# Designing a minibinder for a YhcG N-terminal domain protein

The target is a bacterial YhcG N-terminal domain-containing protein.

Target sequence: MKALKNNDLYSEIRNVLINSRNETYRAVNTTIIRCYHEIGRIIVEKEQNGNLYAEYGKGVLKELAIKLTEEFGSGFDRSNLSNMRKFYLLYPNFDAVRQNLTWTHYRTVLKIEDKAERDWYLEEASKEGWSSRQLSRQISLLKPEISPAFEMTVLD

Starting binder: NKIAKAKKLLKILLDAIFNVSMQIKQIESNSGGGSEESKKELEALYEILFALIMAFAAAEDKLDKLEDAEDNGDDDDDDDDDDDDDDDDDD

Structure prediction before any mutation:
């Protein structure tokens, strides 16, 4: 038995608590992402059923942001509501949150128009454990289409 | 600094979410069929849990914005106390 067995008891319990925190972190982010997708769905379906976007798109989101912020907090500004709407438009059949991703990861890729490129960044961020900041930096480094154009330049 | 405060807030919120989740699980395990007092306590705990999750989401967004500002070189070092928008957050 190593001399660290008494410290190993503390370390083992500490590791259990840290792992539980990490599991909670992942569950919270999954809940947030699914909640925001559902909000996006409701906004889009109201727009399509009542021409809401055609007449009051920006005005409706501004009114929603004020009311939702008063009741639920600052995460519901107009920009974030617009991103939730866009998230549903781009992923209407969303069924699974990729591992290790947050809402900011999904929000960050919404500016990428090509779906295959968006999905590639989400998959890489999930597999490589990129923070949302690292993901944003990778997109900015490759924004002048460096991935397809860089491959054509290097391989040609 | 503001990034350290945001990171500390995220950890506090995450620990609170964990604690409330464990209280909910304990009541659900003990109650079995749900007494009226257990139902009211669970409802209050779920409201708290939802509020904590929303606060966590807002804190994550704030941290991302603070880290983006640091990358652009306009971070709030010790010589930048003129930012009027941050004074309300300190109180």
């Amino acid at each position: 038995m190593k001399a660290l067995k008494n410290n190993d008891l503390y370390s083992e319990i500490r590791n259990v608590l840290i792992n539980s925190r990490n599991e909670t972190y992942r569950a919270v982010n999954t809940t947030i992402i699914r909640c925001y997708h559902e909000i996006g769905r409701i906004i889009v379906e109201k727009e399509q059923n009542g021409n809401l976007y055609a007449e009051y798109g920006k005005g409706v989101l501004k009114e929603l942001a004020i009311k939702l912020t008063e009741e639920f907090g600052s995460g519901f500004d107009r920009s974030n509501l617009s991103n939730m709407r866009k998230f549903y438009l781009l992923y209407p059949n969303f069924d699974a949150v990729r591992q290790n991703l947050t809402w900011t990861h999904y929000r960050t890729v919404l500016k990428i128009e090509d779906k295959a490129e968006r999905d590639w960044y989400l998959e890489e961020a999930s597999k490589e454990g990129w923070s949302s900041r690292q993901l944003s930096r990778q997109i900015s480094l490759l924004k002048p289409e460096i991935s397809p154009a860089f491959e054509m330049t290097v391989l040609d | 600094n503001k990034i350290a405060k945001a990171k500390k807030l995220l950890k506090i919120l995450l620990d609170a979410i964990f604690n409330v989740s464990m209280q909910i699980k304990q009541i659900e395990s003990n109650s079995g069929g749900g007494s009226e007092e257990s139902k009211k306590e669970l409802e209050a705990l779920y409201e708290i849990l939802f509020a904590l999750i929303m606060a966590f989401a807002a804190a994550e967004d704030k941290l991302d914005k603070l880290e983006d500002a640091e990358d652009n070189g306009d971070d709030d070092d010790d010589d930048d106390d003129d930012d009027d928008d941050d004074d309300d957050d300190d109180d």

Every structure and binding outcome here comes from computation, and none has been measured.

## The middle of helix 2

Q: What do A57G and D61V do to the starting design, our first reference?

A: Predicted binding is essentially unchanged, and neither is kept. The binder's Ala57 rests against target Ile32, while glycine, lacking the methyl group, only grazes Ile32 and Tyr36. Position 61 brushes target Arg107 as either residue. The binder shifts and picks up contacts with target Thr24 and Thr102, which may offset the lost packing.

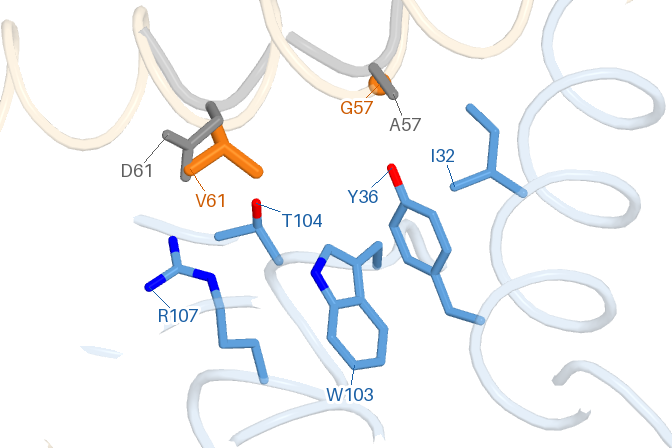
A57G and D61V near target Ile32, Tyr36 and Arg107, with old side chains in gray, new ones in orange and target residues in blue. Each close-up shows one of several predicted models, with close polar atoms joined by dashes; the text counts only contacts that most of the models share.

Q: What about I53D with F56L?

A: This mutant is predicted to bind far worse and is dropped. In the reference, Ile53 covers target Val28 and Ile32, and Phe56 lies against target Tyr25 and Val28. The mutant cannot be placed reliably. Burying a charge in this hydrophobic patch is a likely cause, though losing the aromatic ring may also matter.

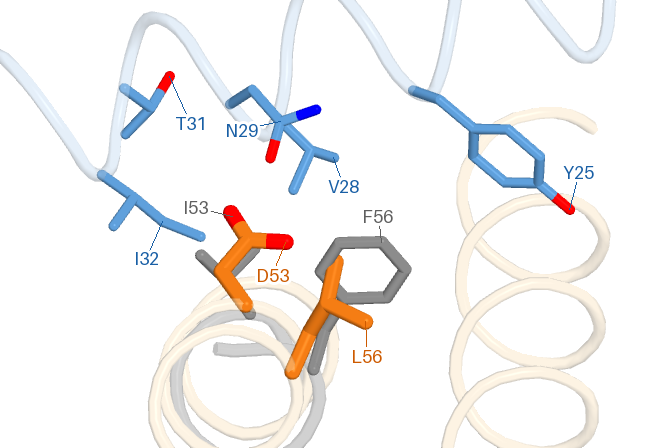
I53D and F56L beside target Tyr25, Val28 and Ile32.

## The acidic tail

Q: Does D85E, in the binder's tail, make a difference?

A: It is predicted to be harmless, with no gain, so the reference stays. The charge is conserved, and neither side chain holds a lasting contact with the target.

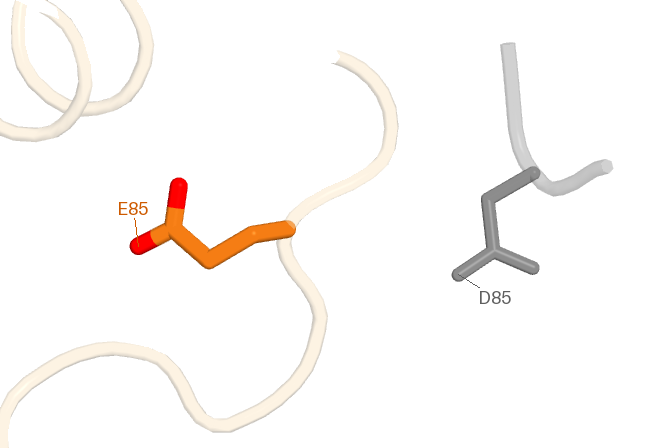
D85E, with the old binder laid onto the new pose and no target residue close enough to draw.

## Helix 2 and its polar stretch

Q: What happens with two shorter side chains, E60D and D64S?

A: The modelled interface improves, making this the new reference. Glu60 leans on target Thr102, whereas Asp60 hydrogen-bonds to target Thr104. Ser64 still sits against Thr104 but trades Asp64's hydrogen bond there for one to target Arg107. As the binder shifts, its Glu70 also forms a salt bridge with target Arg133. Either mutation could be responsible.

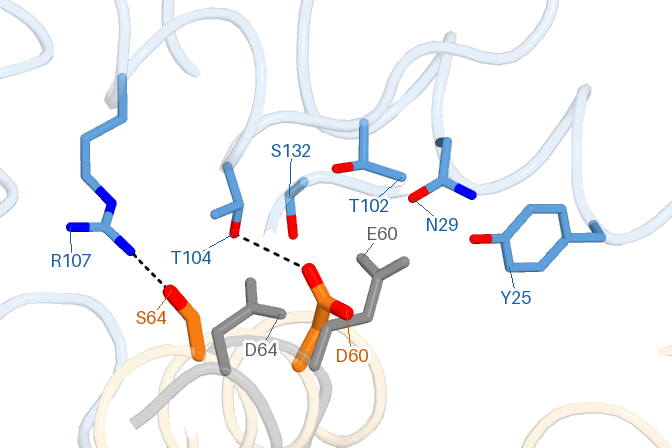
E60D and D64S with target Thr102, Thr104 and Arg107.

Q: How do K65Y and E70Q fare?

A: Predicted binding is sharply reduced, and both are discarded. Lys65 pairs with target Asp77, and Glu70 with target Arg133. In the mutant, Tyr65 instead lies against target Arg107 and hydrogen-bonds to it, while Gln70 hardly reaches Arg133. The shifted binder also brings its Lys11 near the similarly charged target Arg21. The new contacts apparently cannot replace the salt bridges.

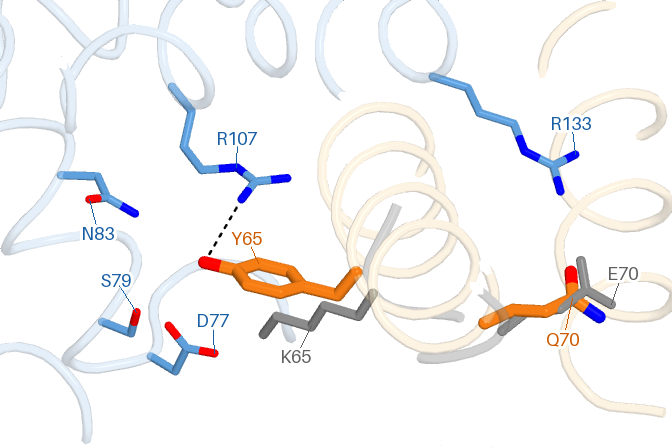
K65Y and E70Q with target Asp77, Arg107 and Arg133.

Q: What if A57G is paired with S64Q?

A: The modelled interaction gets much weaker, so the reference stands. Gly57 again loosens the contact with target Ile32. Gln64 stays against target Thr104 but hydrogen-bonds to Ser132 in place of Arg107. The binder moves, its Asp60 losing the bond to Thr104 and its Glu70 the bridge to target Arg133, so the cost may be spread along the helix.

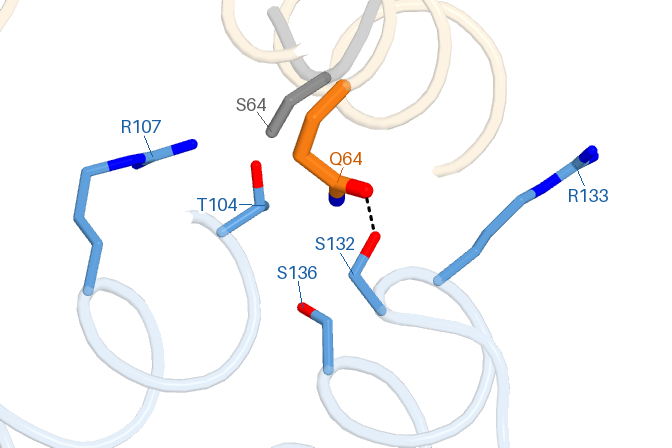
S64Q among target Thr104, Arg107 and Ser132.

Q: And S64Q together with D60Q and D85E?

A: This combination is predicted to bind better and becomes the reference. Gln60 hydrogen-bonds to target Asn29 in place of Thr104. Gln64 keeps serine's contacts with target Thr104 and Arg107 and adds a hydrogen bond to Thr108. In the tail, Glu85 gives up a salt bridge that Asp85 has by now formed with target Arg78. Glutamine's longer reach at 64 seems useful, but dependent on the residues at 57 and 60.

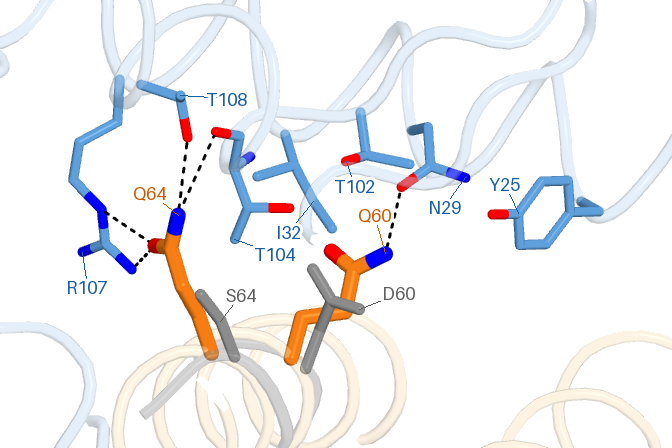
D60Q and S64Q with target Asn29, Thr104, Arg107 and Thr108.

Q: What is the effect of F56Y and E70V?

A: The modelled interface deteriorates badly, and neither is retained. Tyr56 keeps phenylalanine's contacts with target Tyr25 and Val28 but loses Ile32. Val70 cannot pair with target Arg133, although the binder's Glu67 now does, and Gln64 swaps its bond to target Arg107 for one to Ser132. Both a hydroxyl near the hydrophobic patch and the missing charge are plausible causes.

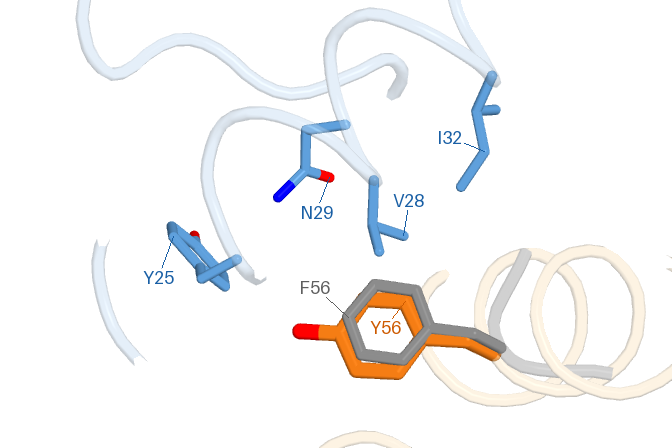
F56Y beside target Tyr25, Val28 and Ile32.

Q: How does the binder respond to Q60N and Q64L?

A: The pair is predicted to be very harmful, so both glutamines stay. No dependable bound structure emerges. Leucine cannot make Gln64's side-chain hydrogen bonds to target Arg107 and Thr108, and asparagine may be too short to reach target Asn29 as Gln60 does.

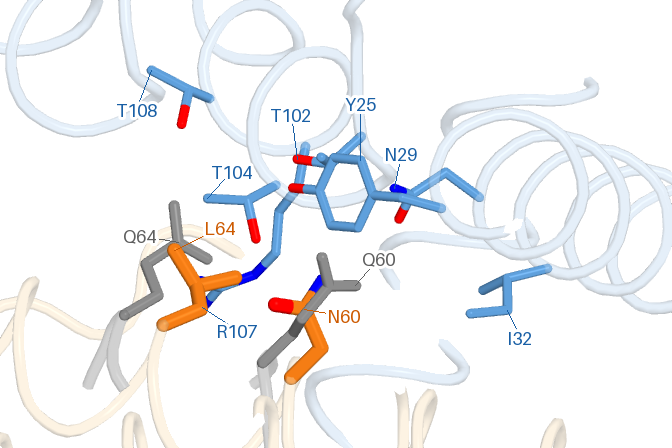
Q60N and Q64L with target Asn29, Arg107 and Thr108.

## Helix 1, the end of helix 2 and the tail

Q: What comes of L14F in helix 1 with D89L in the tail?

A: Predicted binding is improved, and both are carried forward. Phe14 meets the same target residues as leucine: Arg21, Thr24 and Tyr25. The binder settles differently, bringing its Phe18 against Arg21 too. Position 89 has no stable partner before or after, so the larger ring is the likelier contributor, though it is not tested alone.

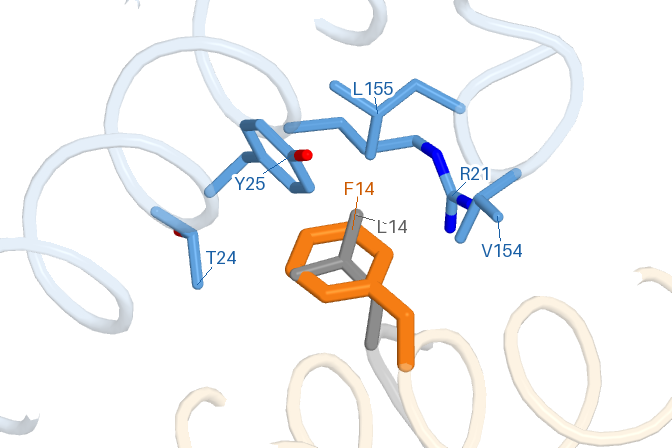
L14F against target Arg21, Thr24 and Tyr25.

Q: What about I17P, D71S and E85A together?

A: The mutant is predicted to bind much worse and is set aside, with no trustworthy placement on the target. Ile17 only skims target Val28, but proline there could distort helix 1. The other mutations remove salt bridges, from Asp71 to target Arg133 and Arg137 and from Glu85 to target Arg78. Their shares of the loss cannot be separated.

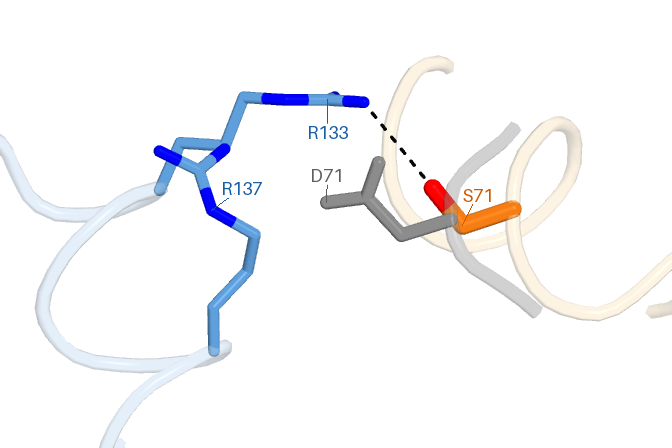
D71S with target Arg133 and Arg137.

Q: How do D71L, E85L and L89G compare with the reference?

A: The modelled interaction gets weaker, and none is adopted. Leu71 only brushes target Arg133, where aspartate pairs with both Arg133 and Arg137. Leu85 lets go of target Arg78, and position 89 remains unengaged. The binder's Asp61 also loses its hydrogen bond to target Asn80 and nears the negative Asp77. Poorer charge matching is a reasonable explanation.

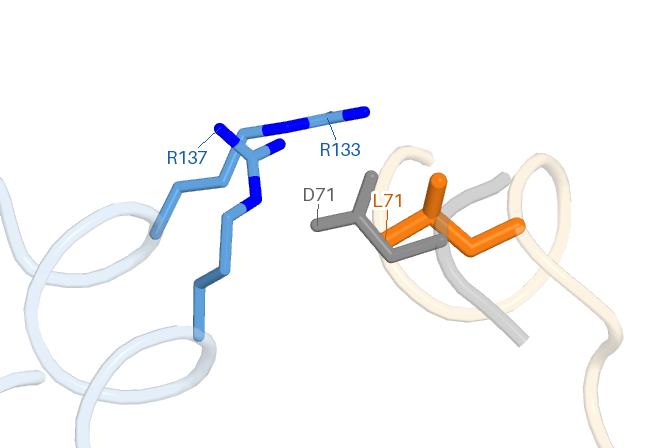
D71L with target Arg133 and Arg137.

Q: Does K7G, early in helix 1, change anything?

A: Predicted binding stays about the same, and Lys7 is retained. The binder shifts, but neither lysine nor glycine engages the target consistently.

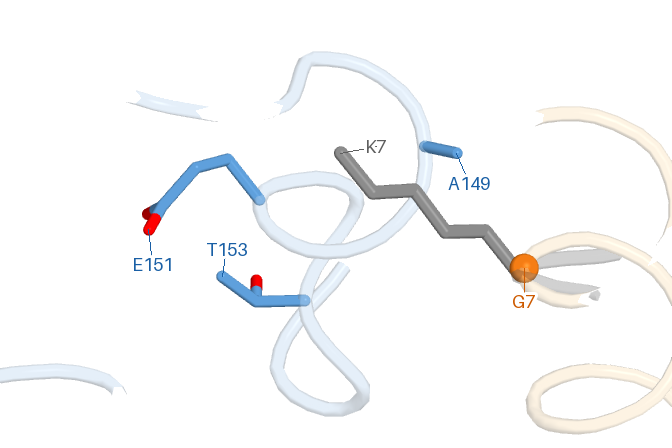
K7G with target Ala149, Glu151 and Thr153.

## Helix 2 opposite target Arg107

Q: What does D61V do on its own?

A: It is predicted to be helpful and joins the reference. Asp61 has a hydrogen bond to target Asn80 and a salt bridge to Arg107. Valine gives up both and nestles against Arg107, while the binder's Ala57 gains contact with target Tyr36. Closer packing, with no carboxylate to strip of water, may outweigh the lost bonds. The earlier neutral result for D61V comes with A57G and a different reference, either of which could mask a benefit.

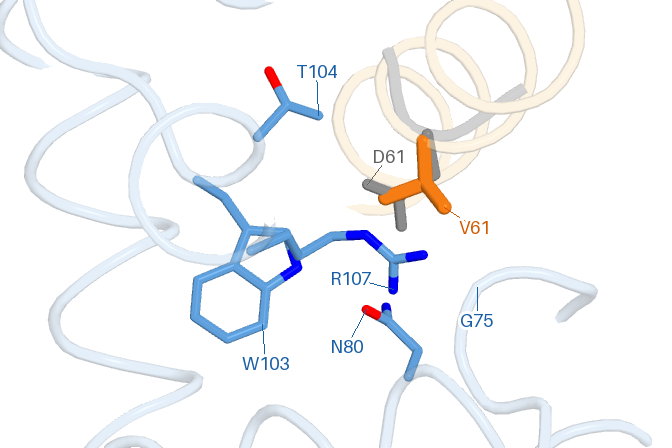
D61V among target Asn80, Trp103 and Arg107.

## Helix 1 opposite target Ser20

Q: What follows from F18Y with L42I and A58G?

A: Predicted binding is effectively unchanged, so the reference holds. Tyr18 keeps phenylalanine's packing against target Ser20, Arg21 and Thr24 and adds a hydrogen bond to Ser20. In helix 2, position 42 has no regular partner, and position 58 only grazes the target loop around Gly75 either way.

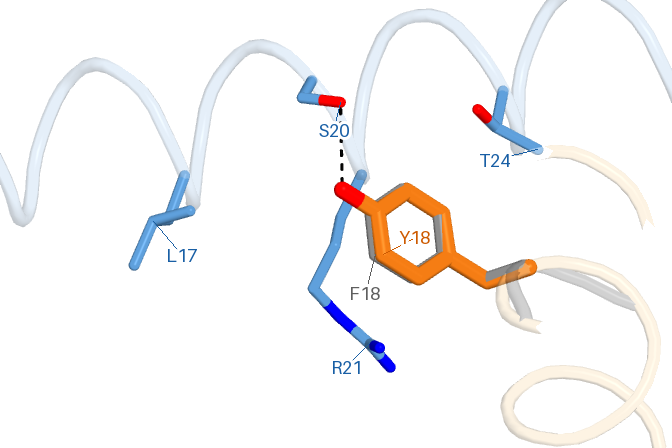
F18Y with target Ser20, Arg21 and Thr24.

Q: And F18Y with K7Q and S31P?

A: The modelled interface is neither better nor worse, and the mutations are left behind. Tyr18 again bonds to target Ser20, while binder positions 7 and 31 make no lasting contact before or after. The binder's Glu67 loses its salt bridge to target Arg133 without an evident net cost.

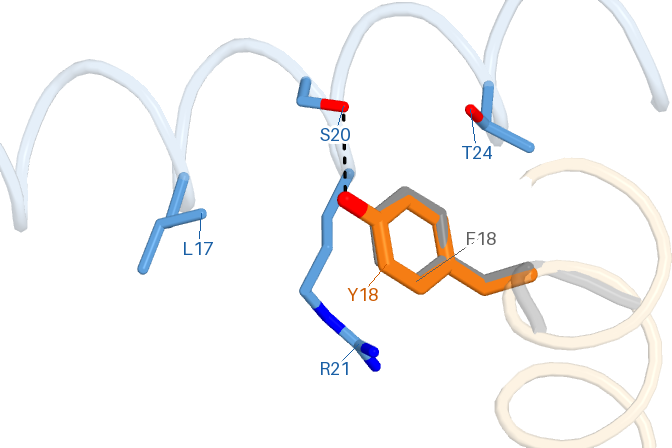
F18Y beside target Leu17, Ser20, Arg21 and Thr24.

Q: What about F18Y with the tail mutation D87M?

A: This mutant is predicted to bind about as well as the reference and is not taken up. Position 87 finds no stable partner as either residue, and Tyr18 makes the same bond to target Serine 20 as before. That bond may simply replace one with water, which would explain why none of the tyrosine mutants gains from it.

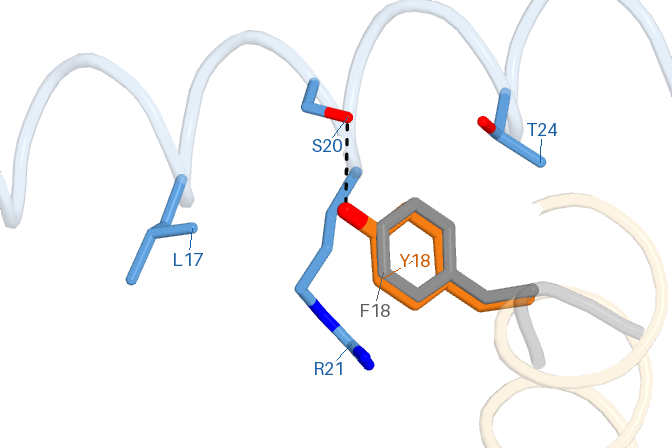
F18Y near target Ser20, Arg21 and Thr24.

## What this target wants from a binder

The best design is the reference reached with D61V alone. It carries L14F, E60Q, D61V, D64Q, D85E and D89L, has a confidently modelled interface, and is predicted to bind far better than the start.

Final binder: NKIAKAKKLLKILFDAIFNVSMQIKQIESNSGGGSEESKKELEALYEILFALIMAFAAAQVKLQKLEDAEDNGDDDDDDDDDDDEDDDLDD

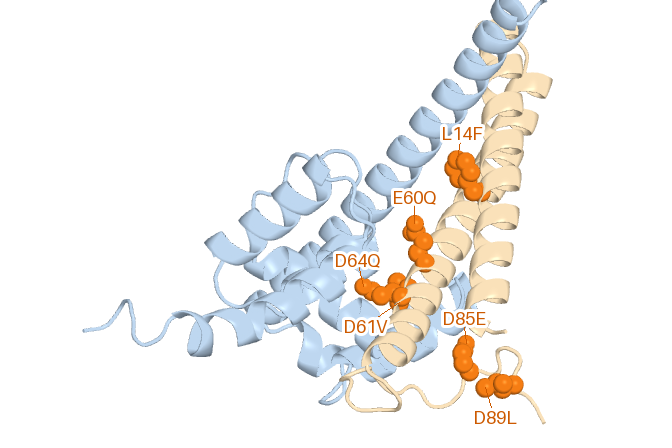
The whole final complex, with the target in pale blue, the binder in pale orange and side chains that differ from the start as orange spheres.

The predictions favor a hydrophobic face along the target helix running from Ser20 to Tyr36. The binder supplies aromatic rings at 14 and 18, where phenylalanine and tyrosine serve similarly at 18, along with Ile53, Phe56 and a small Ala57. Its Phe50 and Met54 extend that face onto target Phe72 and Phe76, and its Asp15 pairs with target Arg21, though these positions are never varied.

Further along helix 2, the predictions favor glutamines together at 60 and 64, hydrogen-bonding to target Asn29, Thr104, Arg107 and Thr108, with a nonpolar valine at 61. Beyond them, matching charges are preferred: Lys65 for target Asp77, and Glu70 and Asp71 for the target's basic patch at Arg133 and Arg137.

The changes to avoid are added charge or polarity at 53 and 56, shortening Gln60 while making 64 nonpolar, proline at 17, and neutral residues at 65, 70 or 71. Each warning rests on mutants with several changes, so individual blame is uncertain. An extra polar bond is also no guarantee of better predicted binding: Tyr18 adds one to no clear effect, while Val61 gives up such bonds and improves the modelled interface.